Biochemist: The target is the protein ApaG, and the binder is a nanobody. The site spans several strands, nearby loops and a short helical stretch.

Target: MNSTTTQGVTVSVSTSYLSEYSSPNQEHFVFAYRIDIRNHSEYTVKLLRRHWHIYDANGVVREVEGEGVVGQQPTLEPGDAHQYVSGCNLKTGIGKMRGTYLMERVADGRTFEVEIPEFTLVVPFRLN

Starting nanobody: QVQLVESGGGSVQAGGSLRLSCAASGRVKKLISMAWFRQAPGKERENVAVIDGVFDYTYYAESVKGRFTISRDNAKNTVYLQMNSLKPEDTAVYYCAASTKFTFNSLSPSAFDYWGQGTQVTVSS

The predicted pose of the binder on its target:
């Protein structure tokens, strides 16, 4: 599990391989990632947008940018946490993701980017 | 391959309800996302609702929020669209779509690999 804190907001990531949804012989590898976002700052913040970079070991890079996370824009008071799970498809069994969340301080409307720690996506049979 | 067959379309008066079904067959255990799209005459195909089969996240086009509900029966490999409080502007051909990928909240038809033949819904005033 990887963790990074930006301006009092801690993002932690864990991953798993979803073998039941994967077809390695068809170059289709499916992973889940679980995100925990904790607000240790003194401000109430709202998650507005996410921006992902997805790297596949075949050299392909994809970007995903959009509003919210899994259809939600959570608001976190000081001390609050939010968790969600989503997924990523790769054409190889090895890759990585990194990105940012755009957050808004509710009281004054100021925005700032929160770093999502880079994390690897690796099928279990390649960890040796 | 995956085949998708829609049913449940028809004609209804404004304010009425219909329930669409989409039965998936073939290599269905790898499906992750399923969706309903619609296309009215002279208009582009638009997303109506999406369900993520791994974690059951749903989301809806603004024009249908509060009126339509997407749901899934994994045992029957079937996705449903319950359409309530129907309006004449809901008149369209409705298509079921599916993907073996997470769509990242994409509303684009290009995010979906498999498509049904469509079922007509007509709402008269």
């Amino acid at each position: 599990m990887n963790s990074t804190t930006t301006q009092g907001v801690t993002v932690s990531v864990s991953t798993s391989y979803l073998s039941e949804y994967s077809s390695p012989n068809q170059e289709h590898f499916v992973f889940a990632y679980r995100i925990d976002i904790r607000n240790h700052s003194e401000y109430t913040v709202k998650l507005l947008r996410r921006h992902w970079h997805i790297y596949d070991a075949n050299g392909v890079v994809r970007e995903v940018e959009g509003e919210g996370v899994v259809g939600q824009q959570p608001t976190l008071e000081p001390g609050d946490a939010h968790q969600y799970v989503s997924g990523c498809n790769l054409k190889t069994g090895i890759g990585k993701m990194r990105g940012t969340y755009l957050m808004e301080r509710v009281a004054d409307g100021r925005t700032f980017e929160v770093e999502i720690p880079e994390f690897t996506l690796v099928v279990p049979f390649r960890l040796n | 391959q995956v085949q998708l067959v829609e049913s449940g379309g028809g004609s209804v008066q404004a304010g009425g309800s219909l329930r669409l079904s989409c039965a998936a067959s073939g290599r269905v255990k790898k499906l992750i996302s399923m969706a309903w799209f619609r296309q009215a005459p002279g208009k582009e195909r638009e997303n109506v609702a999406v369900i993520d089969g791994v974690f059951d996240y749903t989301y809806y086009a603004e024009s249908v929020k509060g009126r339509f509900t997407i749901s899934r029966d994994n045992a029957k490999n079937t996705v449903y669209l319950q359409m309530n409080s129907l309006k004449p502007e809901d008149t369209a051909v409705y298509y079921c779509a599916a993907s073996t990928k997470f769509t990242f909240n994409s509303l684009s038809p290009s995010a979906f690999d498999y498509w049904g033949q469509g079922t007509q819904v007509t709402v008269s005033s």

Structural biologist: All structures and binding outcomes here are computed predictions, not measurements. Numbering is sequential along each chain, with no antibody scheme.

Biochemist: In the binder, CDR1's K29 grazes target E20 and Y21, and CDR3's T100 backbone hydrogen-bonds to target H28 and N89. How does K29→M + T100→A affect the favourability of binding?

Structural biologist: It is predicted to be about unchanged, so the start remains the parent, the design we build on. M29 meets target S23 and H28, while A100 keeps only the H28 bond. Binder K30 trades its bonds to the target backbone for a salt bridge with E20. Gains and losses may cancel.

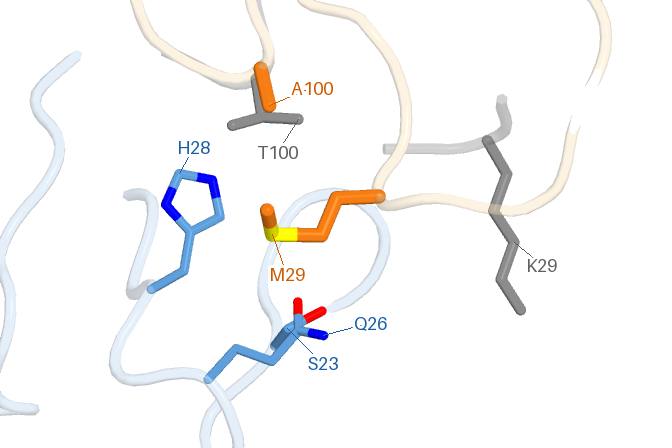
K29→M + T100→A near target S23, Q26 and H28, with old side chains gray, new ones orange and target residues blue. Here and below, any dashes link polar atoms that lie close in one sampled model; some don't hold up in repeat predictions, and the text doesn't count them.

Biochemist: F55, in CDR2, rests against target V85. Does F55→Q make a weaker binder?

Structural biologist: Yes, weaker in the prediction. No reliable pose emerges, so I can only infer that polar glutamine suits the valine poorly.

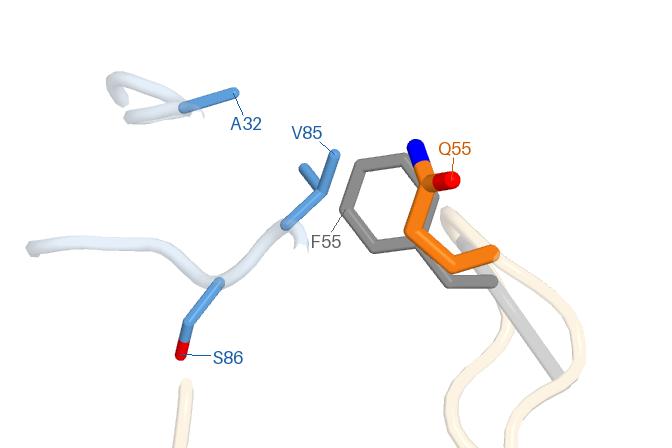
F55→Q near target A32, V85 and S86.

Biochemist: CDR3's F104 touches target I54, V64 and C88, and its backbone bonds to R50. Is F104→D likely to gain or lose affinity?

Structural biologist: A gain is predicted, and this becomes the parent. D104 keeps the R50 bond and V64 contact, and binder F102 reaches target L18. An acid probably suits the neighbourhood of positively charged R50.

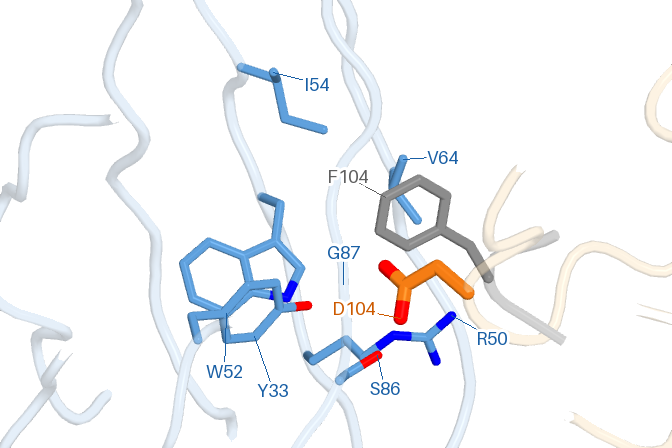
F104→D near target R50, I54 and V64.

Biochemist: CDR1's K30 bonds to the backbone of target E20 and S22 and lies against Y21 and S22. How does K30→L affect binding?

Structural biologist: Predicted favourability goes down. Leucine only brushes target E20 and S23, and probably suffers for lacking lysine's hydrogen-bonding amine.

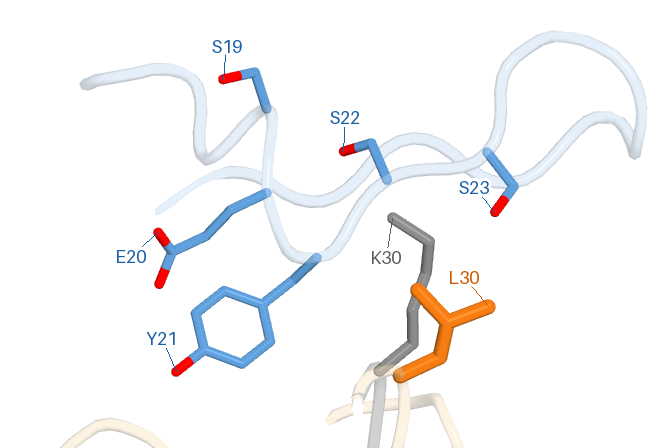
K30→L near target E20, Y21 and S22.

Biochemist: I32, also in CDR1, sits against target Y21 and V30. Does I32→V weaken binding?

Structural biologist: Yes, as modelled. Valine keeps Y21 but loses V30, apparently too short to span both.

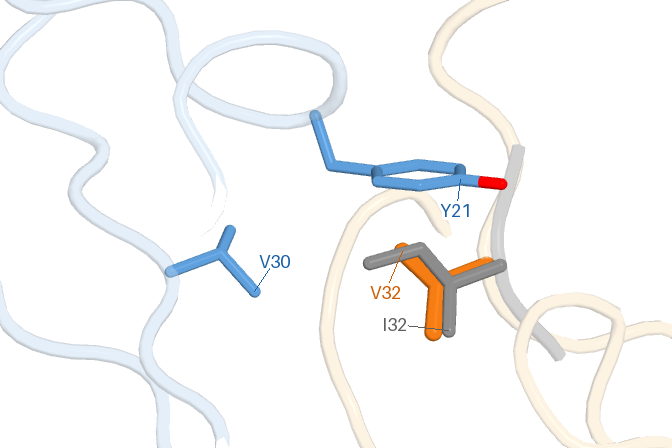
I32→V near target Y21 and V30.

Biochemist: Binder K30 holds the target's E20 and S22 backbone, while CDR2's Y57 touches target V70 and bonds to V85's backbone. Would K30→E + Y57→H gain or lose affinity?

Structural biologist: Likely neither; predicted affinity holds, and the parent stays. E30 meets target H28, and H57 touches target V70 and V85. Binder I32 loses its packing, but binder R27 gains a bond to target Q26, perhaps compensating in part.

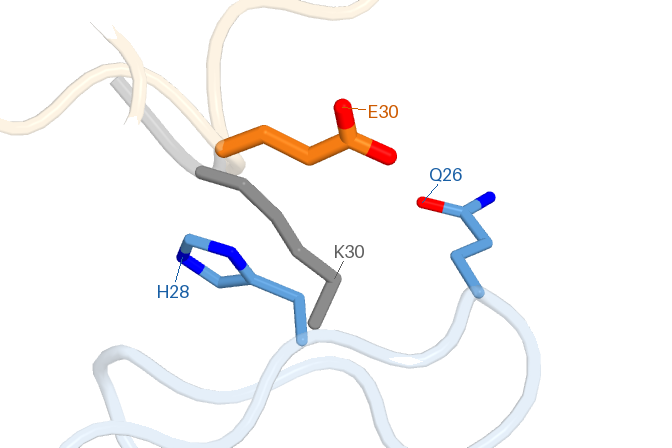
K30→E near target Q26 and H28, with the old binder laid onto the new pose.

Biochemist: CDR1's L31 skims target Y21, and binder D104 contacts target R50 and V64. What does L31→T + D104→S do to favourability?

Structural biologist: It falls in the prediction. T31 still skims Y21, while S104 bonds to target S86 in place of the old contacts. Losing the acid is a plausible cause, though neither swap is isolated.

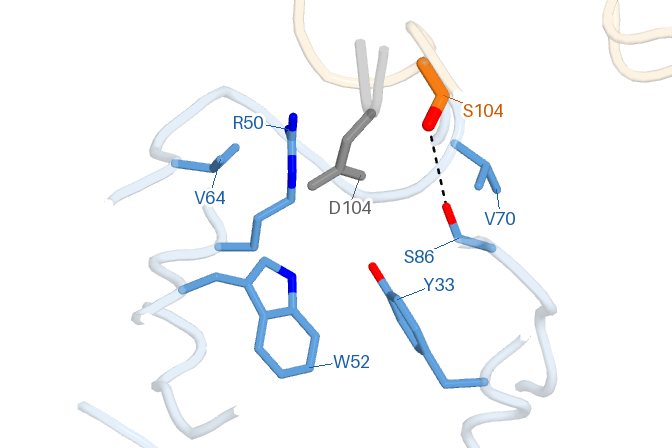
D104→S near target R50, V64 and S86.

Biochemist: CDR3's K101 lies against target H28 and N89, and D104 has those same partners. Is K101→P + D104→H a weaker binder?

Structural biologist: Yes, predicted to be far weaker, with no trustworthy pose to explain it. Proline might distort the loop, and histidine removes the negative charge.

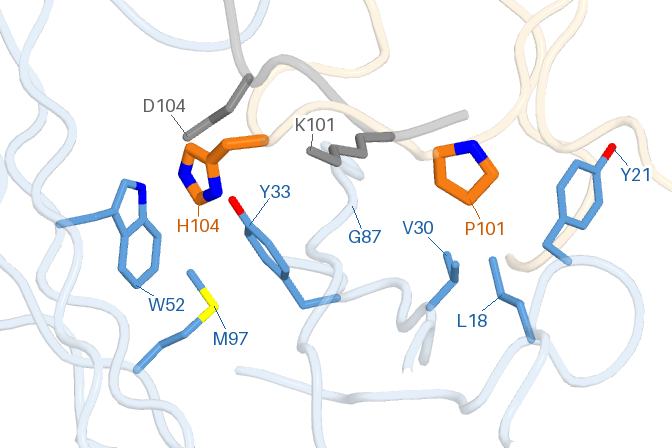
K101→P + D104→H near target Y21, V30, Y33 and W52.

Biochemist: CDR3's N105 leans on target R50. Should N105→M gain or lose affinity?

Structural biologist: It is expected to gain, and becomes the parent. M105 only grazes target Y33, W52, I54, V64 and G87, while binder D104 leaves V64. Methionine may suit this largely nonpolar patch, but such light contacts explain little.

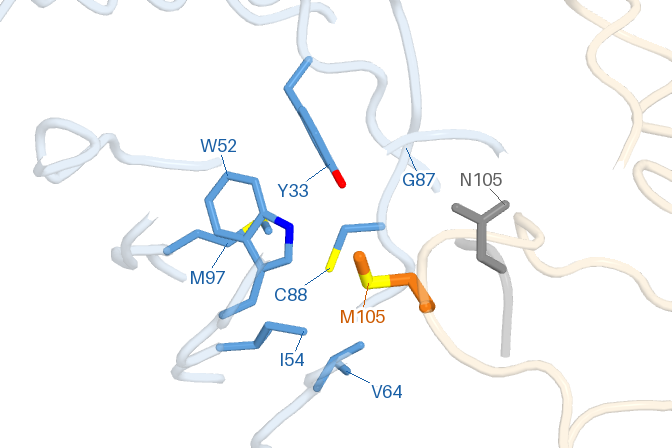
N105→M near target W52, I54 and V64, with the old binder laid onto the new pose.

Biochemist: Binder Y57 now touches target V70 and Y84 and bonds to V85's backbone. How does Y57→V affect favourability?

Structural biologist: Computed favourability drops. Valine keeps only V70, presumably lacking tyrosine's reach and hydroxyl.

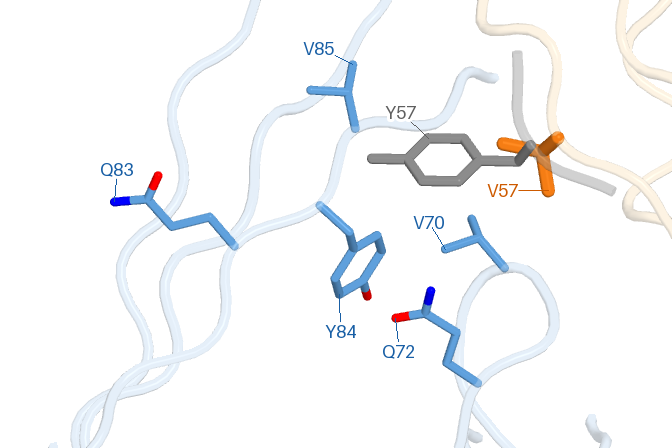
Y57→V near target V70, Y84 and V85.

Biochemist: Binder K30 still bonds to target E20 and S22 and touches Y21. Does K30→L weaken this parent?

Structural biologist: Yes, predicted binding is far weaker. Leucine rests against target Y21 and S23, which apparently cannot replace the hydrogen bonds. Binder T100 also loses its backbone bond to target H28.

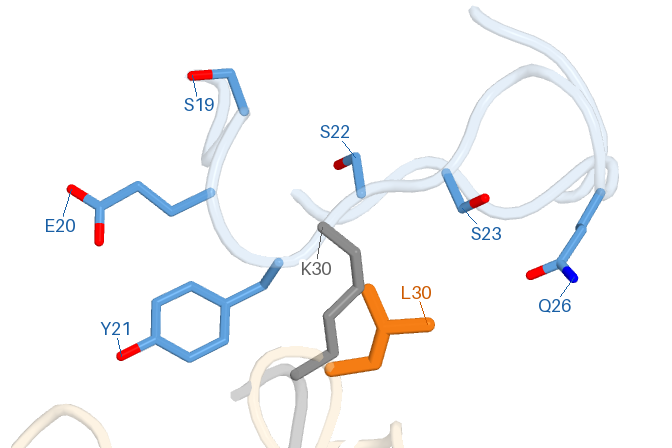
K30→L near target E20, Y21, S22 and S23.

Biochemist: Binder I32 spans target Y21 and V30, and Y57 contacts target V70, Y84 and V85. Would I32→L + Y57→R gain or lose affinity?

Structural biologist: A loss is predicted. L32 meets target V30 and N89, while R57 touches target V70 and V85 and keeps the backbone bond. The pose shifts, breaking backbone bonds involving binder K30 and T100. That may explain the loss, though either swap could be responsible.

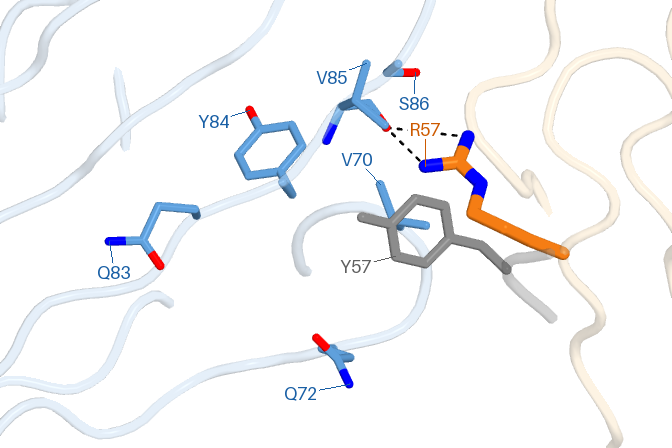
Y57→R near target V70, Y84 and V85.

Biochemist: Binder D104 now touches target R50, making a salt bridge and a backbone bond, and also bonds to V70's backbone. How does D104→W affect favourability?

Structural biologist: It goes down, as modelled. Tryptophan keeps the backbone bond to R50, covers target I54, V64, G87 and C88, and bonds to G87's backbone. That packing seems worth less than the charge pair.

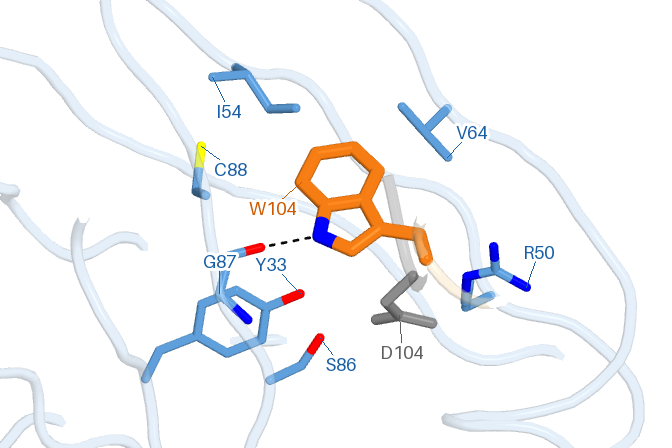
D104→W near target R50, I54, V64 and C88.

Biochemist: Binder F55 touches target V85, and T100 both touches and hydrogen-bonds to target H28. Is F55→M + T100→H weaker?

Structural biologist: Not weaker, just about equivalent in the prediction, so the parent stays. M55 keeps V85, and H100 touches H28 without the bonds. New packing, including binder Y59 against target G71, may offset that.

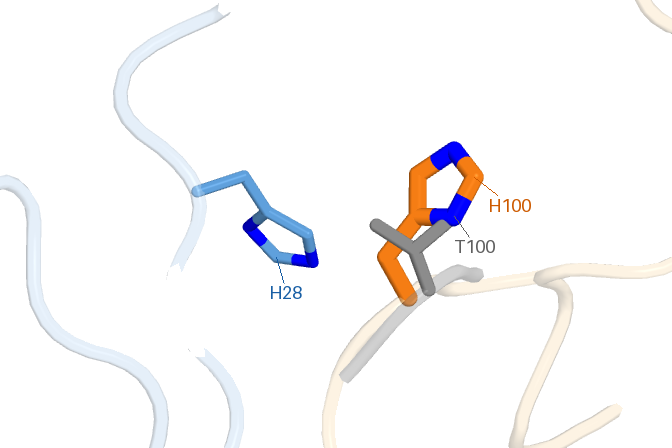
T100→H beside target H28.

Biochemist: Binder K29 grazes target Y21, and CDR3's F102 covers target L18, V30, S86 and G87. Is K29→S + F102→P likely to gain or lose affinity?

Structural biologist: It is predicted to gain, and both swaps join the parent. S29 still grazes Y21, while P102 fits against target V30, G87, C88 and N89. Binder F55 adds target L18, A32 and G87, though Y57 loses its bond to target V85. Proline may stiffen the loop and make room for F55, but the swaps' contributions cannot be separated.

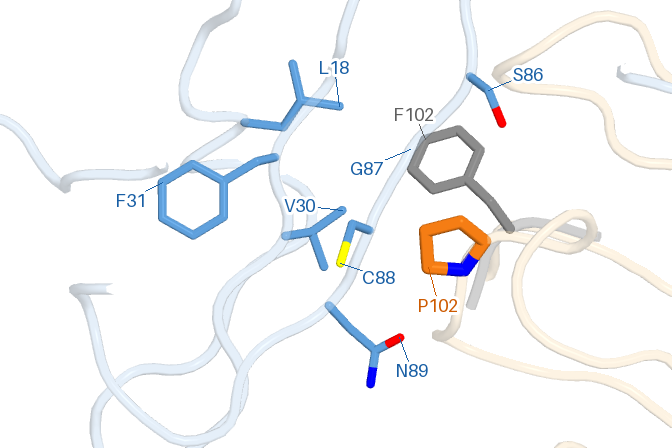
F102→P near target V30, G87, C88 and N89.

Biochemist: Binder M105 now nestles against target I54 and C88. Does M105→N make binding more or less favourable?

Structural biologist: Less, by prediction. Asparagine bonds to target N89 instead, and binder D104 loses its hold on target V70. This supports a nonpolar preference at 105.

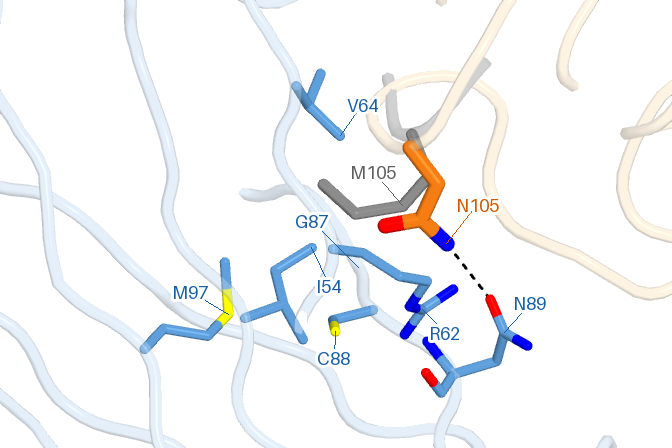
M105→N near target I54, C88 and N89.

Biochemist: Which design comes out best overall?

Structural biologist: The one carrying K29→S + F102→P + D104 from F104→D, together with N105→M. It is predicted to bind far better than the start, with a confidently modelled interface.

Its sequence: QVQLVESGGGSVQAGGSLRLSCAASGRVSKLISMAWFRQAPGKERENVAVIDGVFDYTYYAESVKGRFTISRDNAKNTVYLQMNSLKPEDTAVYYCAASTKPTDMSLSPSAFDYWGQGTQVTVSS

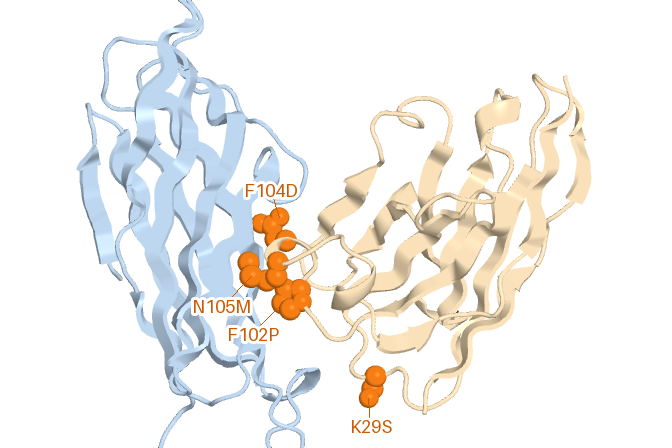
The final complex, with the target pale blue, the binder pale orange and side chains that differ from the start as orange spheres.

Biochemist: What does this target want from a binder?

Structural biologist: In CDR3, the predictions favour aspartate at 104 against target R50, and nonpolar methionine at 105 against target I54 and C88. Proline at 102, seen only alongside S29, fits over target V30 and G87 to N89, while binder T100 and K101 meet target H28 and N89.

In CDR1, they favour lysine at 30 for bonding to the target backbone, and isoleucine at 32 for spanning target Y21 and V30. In CDR2, they favour a hydrophobe at 55 against target V85 and a ring at 57 beside target V70.

They argue against leucine at binder position 30, valine at 32 or 57, polar amides at 55 or 105, and giving up the acid at 104, even for more packing.